Designing a nanobody against a YtkA-like protein

The target is a YtkA-like domain-containing protein from Paenibacillus ginsengarvi: MYAVSIESPEQIKIKEVFSMTATLLNSSSNRVAIRHASKLFKFIIKDSKGKRVNVIAMADVGKVGPFGTNETLTEQYEYKLESPGQYEVSAIAVFQIGDGEHQENYELETNKLVIEVMR

The starting nanobody, numbered sequentially along its chain: QVQLVESGGGLVRTGGSLRLSCAASGSFSRFAGRKWYRQAPGLQREWIATILIGGTVNYASSVEGRFTGSRENEETVYLYLNNLEPEDTAVYYCEVRDIVDNESYWGQGTQVTVSS

Predicted structure:
Amino acid sequence: MYAVSIESPEQIKIKEVFSMTATLLNSSSNRVAIRHASKLFKFIIKDSKGKRVNVIAMADVGKVGPFGTNETLTEQYEYKLESPGQYEVSAIAVFQIGDGEHQENYELETNKLVIEVMR
Amino acid sequence: QVQLVESGGGLVRTGGSLRLSCAASGSFSRFAGRKWYRQAPGLQREWIATILIGGTVNYASSVEGRFTGSRENEETVYLYLNNLEPEDTAVYYCEVRDIVDNESYWGQGTQVTVSS
């Protein structure tokens, strides 16, 4: 069992840099091997019309490491929004568990939060 | 299972300072971070600050520059209230979300009263 979540501010001003954190928890009873790209999470910011406003460009350099019971892996993401209004934020964790013939692929989306961007 | 206890509130003069604390019990690896809110009588609850797991803090504009949030450890976060004004009078609440069940947990709050 693997769980994911995102945290963010609830209100920001336009052009104010803000931070979000996404977290992946190993809530299983097993210590496992985890594999993912250079980033574990793809952060998603959508405007009130559902249009994604952020672009993430990065080189995919794989990472492999241990992932113990009750361990967490976290990533912070900073952004700045240019227009007022409500935005929906979430993130998708993309990773693999295990090795070789027994590798399991995971794509888990966090909860969704709303950020109000004030003039 | 998760229990939150806020403390550190009290009566203080305008311009004074307080340190609020929020202690959480339970399995702490399951928390996504900590938030502070406040609620004055007759008003809606107001978000004040989000303390992210990595220690970065986002503030509401109404308190930025006057309030400072920090993480002491996995169990305890603080909110330092400086240059307090009468409009800061409220019950201050701490909130945490459990990553596994995606539910929010709240303390009972701590009263802050700022006299002129």

No binding was measured; every structure and effect here is a computed prediction.

1. What happens if we change K to I at position 35 in CDR1 and L to F at position 52 in CDR2? The predicted effect is strongly negative, and no reliable complex emerges. K35 forms salt bridges with the target's E7 and E10, while L52 rests on its E7 and S19 to T21. Isoleucine cannot pair with those acids, which may explain the loss.

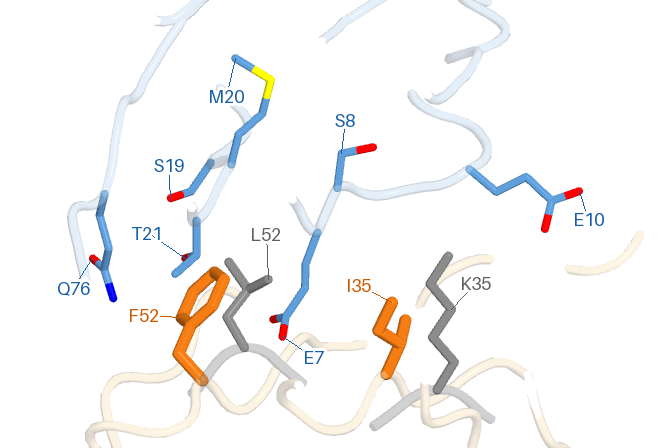
K35 to I and L52 to F near target E7, E10 and S19 to T21, with old side chains gray, new ones orange and target residues blue. In every panel, a dashed line is a polar contact in that particular model; the text counts only contacts that most of the models share.

2. What about A to F at position 32 in CDR1, with T to S at position 56 in CDR2? This pair has a large negative predicted effect, leaving the binding position uncertain. A32 lies against the target's E7, where a ring may not fit. Serine keeps the hydroxyl that T56 offers the target's Q76, so it seems the milder change.

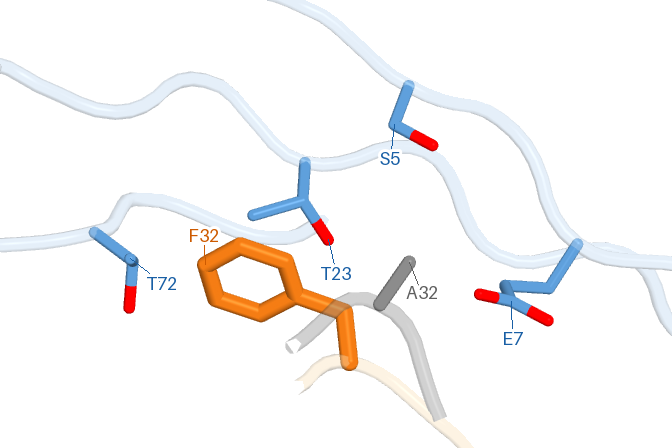
A32 to F near target S5, E7 and T23.

3. Suppose we make L to F at position 52 and, in CDR3, I to V at position 99? The predicted effect is negative. F52 keeps leucine's contacts and adds the target's S8, but the shorter V99 no longer reaches its L25, and the binder's E95 comes near the like-charged target E7. Since the complex holds with F52, suspicion in step 1 shifts toward I35.

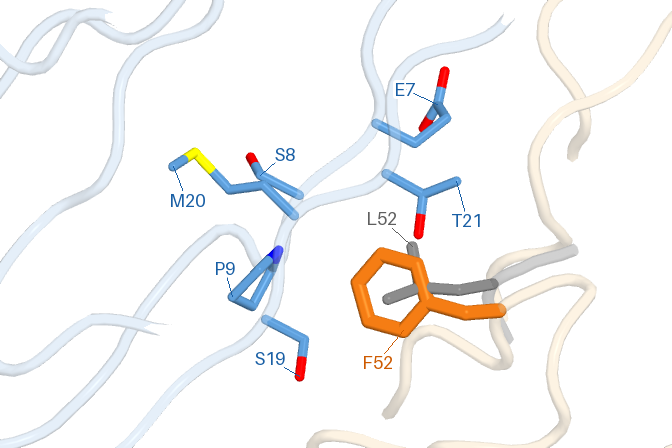
L52 to F near target E7, S8 and S19 to T21.

4. How do K to L at position 35, L to I at position 52, I to V at position 99 and, in CDR3, N to Q at position 102 fare? Their predicted effect is heavily negative. With no dependable complex to inspect, we can only suspect the missing K35 charge again.

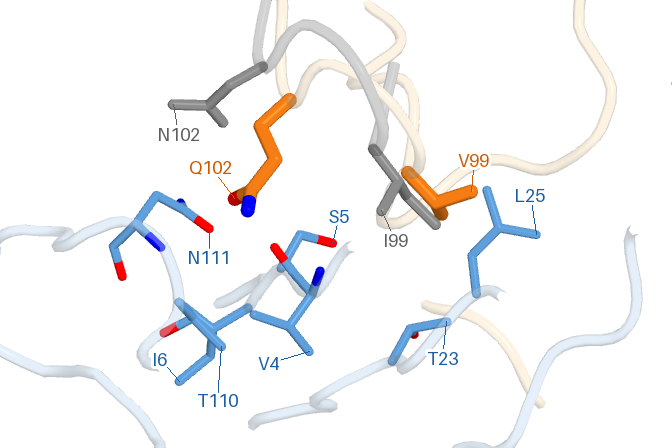
I99 to V and N102 to Q near target V4, S5 and N111, overlaid on the earlier pose.

5. What follows from S to Q at position 29 and K to H at position 35, plus T to I at position 50 and N to Y at position 58 in CDR2? The prediction is sharply negative, with no settled fit. Histidine is mostly uncharged, and isoleucine lacks the hydroxyl that T50 presents to the target's S8 backbone. Tyrosine may also disrupt the hydrogen bond from N58 to the target's S19 backbone.

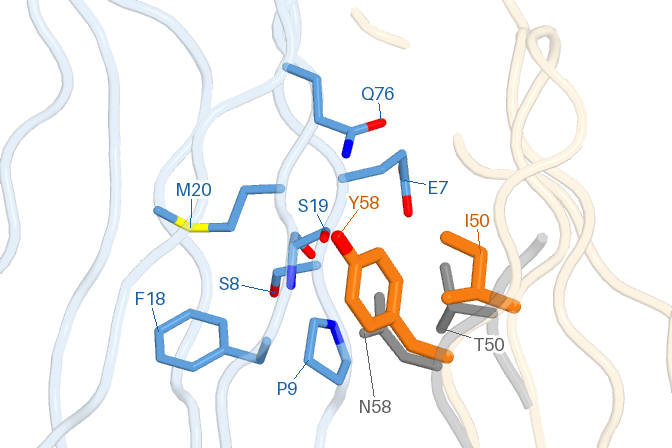
N58 to Y and T50 to I near target S8, P9 and S19, overlaid on the earlier pose.

6. And S to I at position 29, K to L at position 35, L to G at position 52 and N to H at position 102? Again the predicted effect is strongly negative, and the nanobody cannot be placed reliably. Besides losing the K35 charge, it has no side chain left to cover the target's S19 to T21.

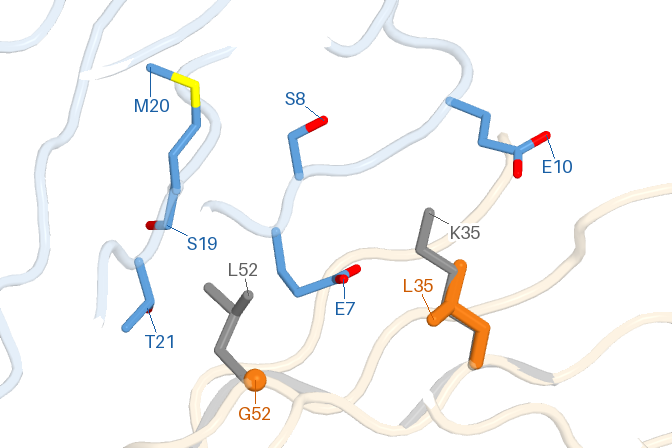
L52 to G and K35 to L near target E7, E10 and T21, overlaid on the earlier pose.

7. What do R to K at position 30 in CDR1 and N to Q at position 102 bring? The predicted effect is positive, and both enter the working design. K30 still lies on the target's L25 and now also meets its T72. Q102 keeps contact with the target's N111 and hydrogen bonds to its V4 backbone, plausibly because glutamine reaches farther.

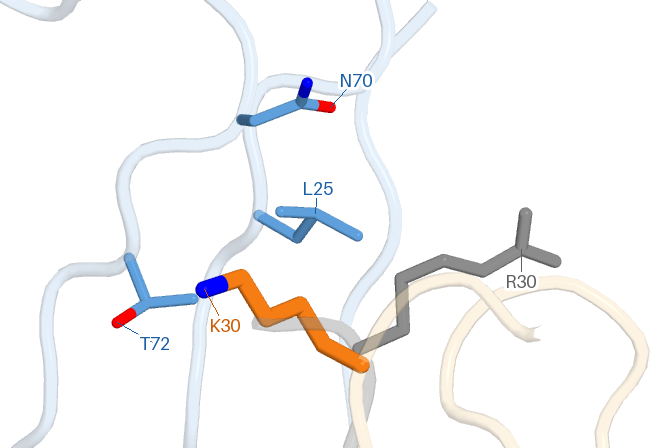
R30 to K near target L25, N70 and T72.

8. What if we change A to G at position 32 and L to H at position 52? Together they have a positive predicted effect and join the working design. H52 gives up the target's S19 but hydrogen bonds to its T21, which leucine's side chain cannot do. G32 only grazes the target's E7, which now accepts backbone hydrogen bonds from the binder's G33 and I53 and lets go of K35. Removing the methyl group may make room for this arrangement.

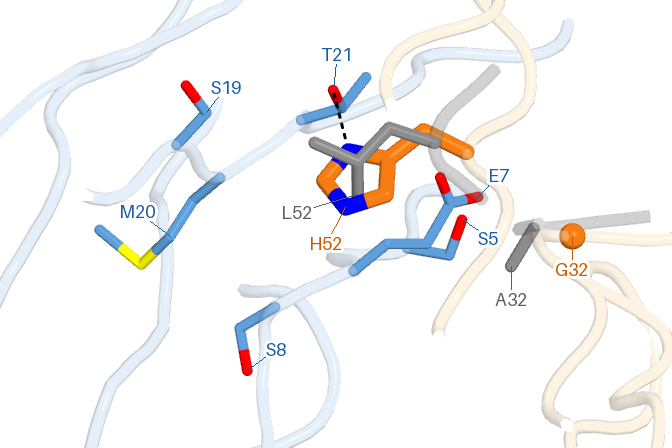
L52 to H and A32 to G near target E7, S19 and T21.

9. Where do K to S at position 30 and K to Y at position 35 take us? The predicted effect is very negative, with no trustworthy complex. Serine may be too short to reach the target's L25, and tyrosine cannot replace the salt bridge to its E10.

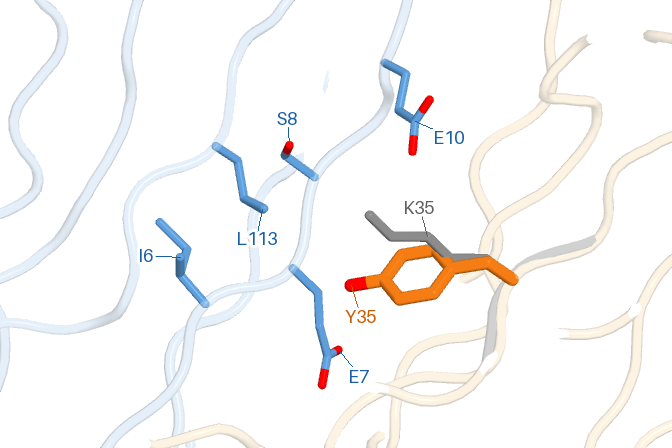
K35 to Y near target E7 and E10, overlaid on the earlier pose.

10. How about I to Q at position 53 in CDR2 and I to F at position 99? Here the predicted effect is negative. F99 extends its coverage from the target's A3 to S5 onto T23 and L25. Q53 keeps the backbone hydrogen bond to the target's E7 but loses isoleucine's packing against E7 and T23, perhaps outweighing that gain.

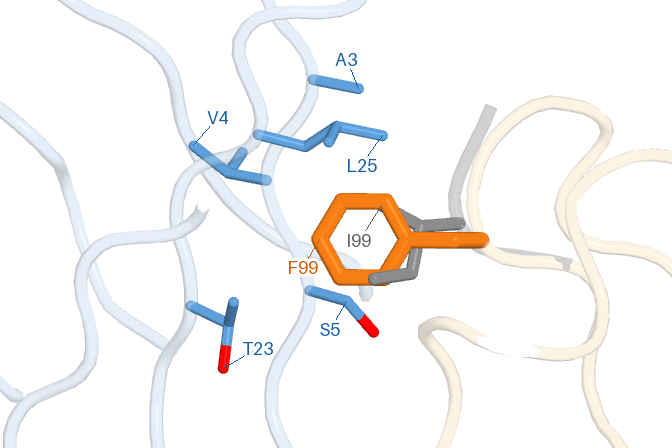
I99 to F near target A3 to S5, T23 and L25.

11. What comes of K to R at position 30, G to L at position 33, I to V at position 99 and V to L at position 100? A large negative effect is predicted, and no convincing complex forms. The G33 backbone bonds to the target's E7, so a side chain there could crowd the acid, though the other substitutions may contribute.

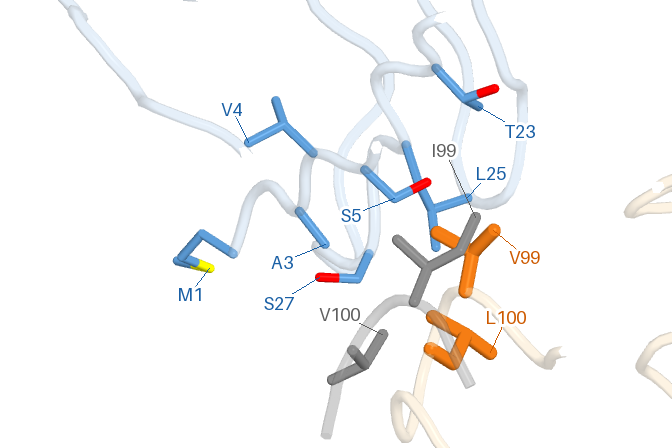
I99 to V and V100 to L near target A3, L25 and S27.

12. Suppose we try G to S at position 33, H to L at position 52, V to P at position 100 and Q to N at position 102? The predicted effect is strongly negative. S33 still hydrogen bonds to the target's E7, and P100 settles on its L25. But L52 and N102 lose the bonds to the target's T21 and V4, I99 slips off its A3 and V4, and the binder's E95 approaches the like-charged target E10.

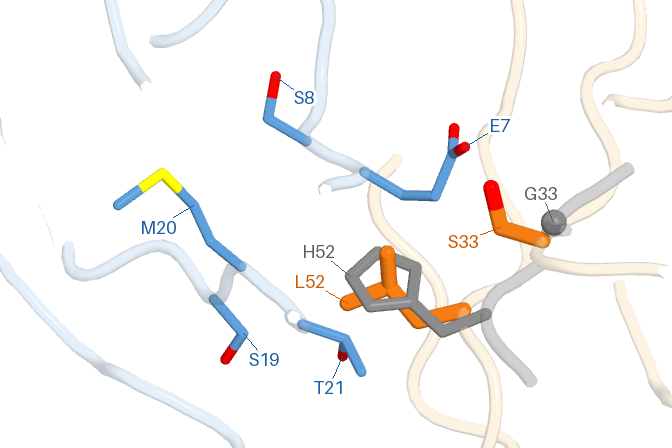
H52 to L and G33 to S near target E7 and T21.

13. What do K to H at position 30 and H to F at position 52 do? Their predicted effect is deeply negative, leaving no reliable fit. Phenylalanine keeps a ring but cannot hydrogen bond to the target's T21. Because F52 allowed a complex in step 3, replacing K30 may matter too.

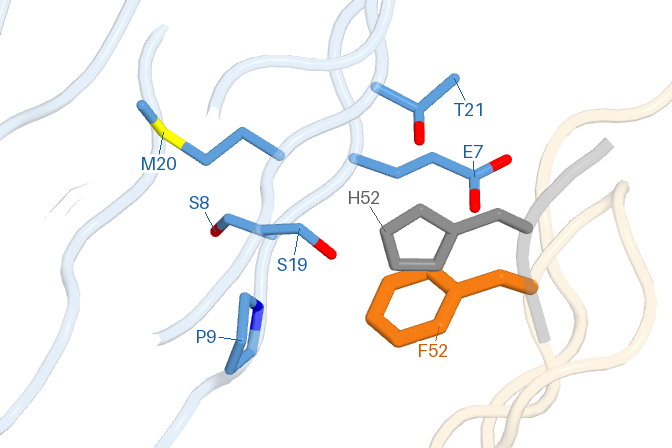
H52 to F near target E7 and S19 to T21.

14. And K to V at position 30 with N to V at position 58? The predicted effect is negative and large, with the placement unresolved. Valine lacks both lysine's reach toward the target's L25 and asparagine's amide for bonding to its S19 backbone. Either loss could be responsible.

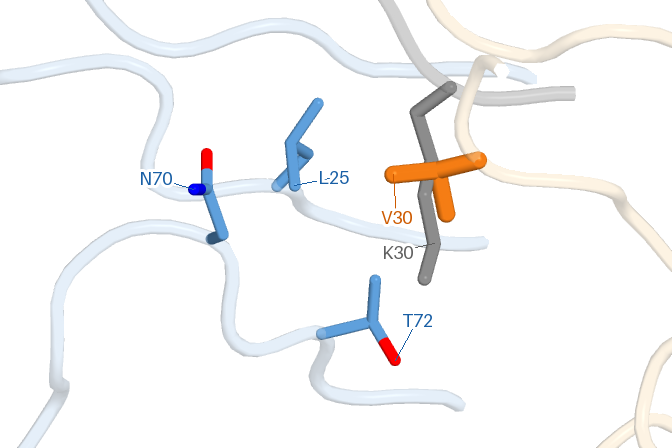
K30 to V near target L25, N70 and T72.

15. What happens with K to R at position 30 and H to L at position 52? These starting residues now have a strongly negative predicted effect. R30 only brushes the target's L25, and L52 regains its S19 but forfeits the hydrogen bond to T21. As in step 12, nonpolar packing does not appear to make up for that bond.

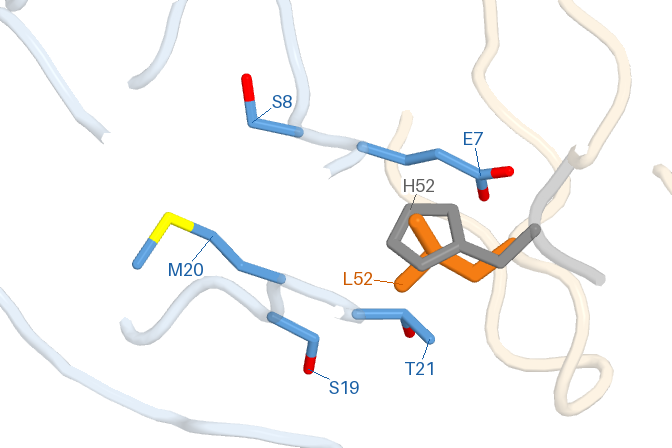
H52 to L near target E7 and S19 to T21.

16. How do G to S at position 33 and I to L at position 99 perform? The prediction turns steeply negative, without a credible complex. Leucine branches differently and may sit poorly on the target's A3 to S5. S33 could still bond to the target's E7 in step 12, so the earlier contacts leave the cause unclear.

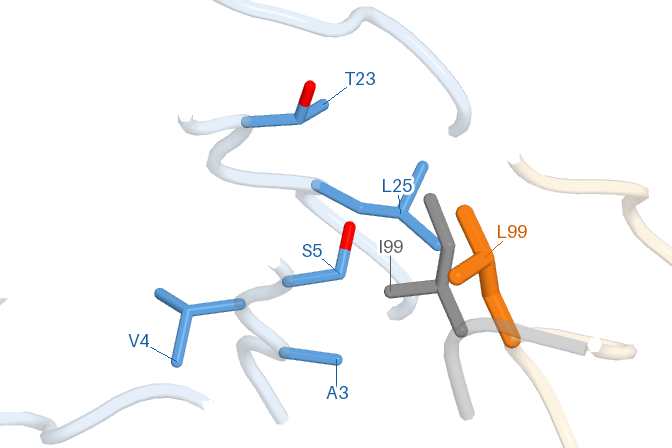
I99 to L near target A3 to S5, overlaid on the earlier pose.

17. What about F to N at position 28, T to I at position 56, E to K at position 103 and S to N at position 104? The predicted effect is positive, and the working design takes all four. I56 trades a hydrogen bond to the target's Q76 for packing on Q76 and S19. K30 gains a bond to the target's N70 backbone, while I53 and I99 shed some packing. N28 in CDR1 and K103 and N104 in CDR3 make no lasting target contact, yet indirect effects are possible, so I56 cannot claim the credit alone.

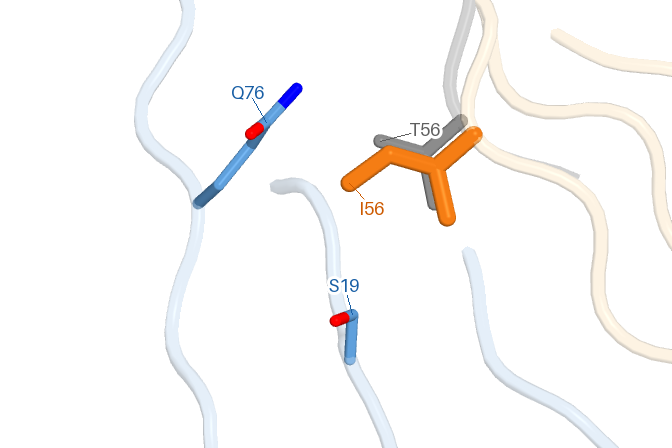
T56 to I near target S19 and Q76.

The best design carries the substitutions from steps 7, 8 and 17 and is predicted to be far better than the start: QVQLVESGGGLVRTGGSLRLSCAASGSNSKFGGRKWYRQAPGLQREWIATIHIGGIVNYASSVEGRFTGSRENEETVYLYLNNLEPEDTAVYYCEVRDIVDQKNYWGQGTQVTVSS

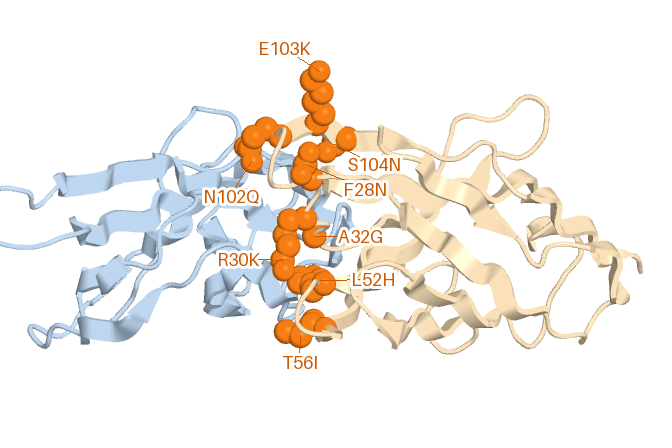
The final complex, with the target pale blue, the binder pale orange and side chains that differ from the start as orange spheres.

So what does this target want? Every step combined substitutions, so the preferences are inferences. The predictions favor a binder that satisfies the target's E7 and E10. K35 supplies a positive charge for E10, alongside a hydrogen bond from the framework's Y37 and packing from W47. Glycines at positions 32 and 33 seem to let the binder's backbone approach E7.

Around that center, the predictions favor polar groups that reach their partners: H52 for the target's T21, T50 for its S8 backbone, Q102 for its V4 backbone and the long K30 for its N70 backbone. Isoleucines at positions 53, 56 and 99 supply packing, and N58 rests on the target's P9.

They disfavor designs that replace K35, add bulk at positions 32 or 33, exchange H52 for a nonpolar residue, or bring the binder's E95 near the target's acids.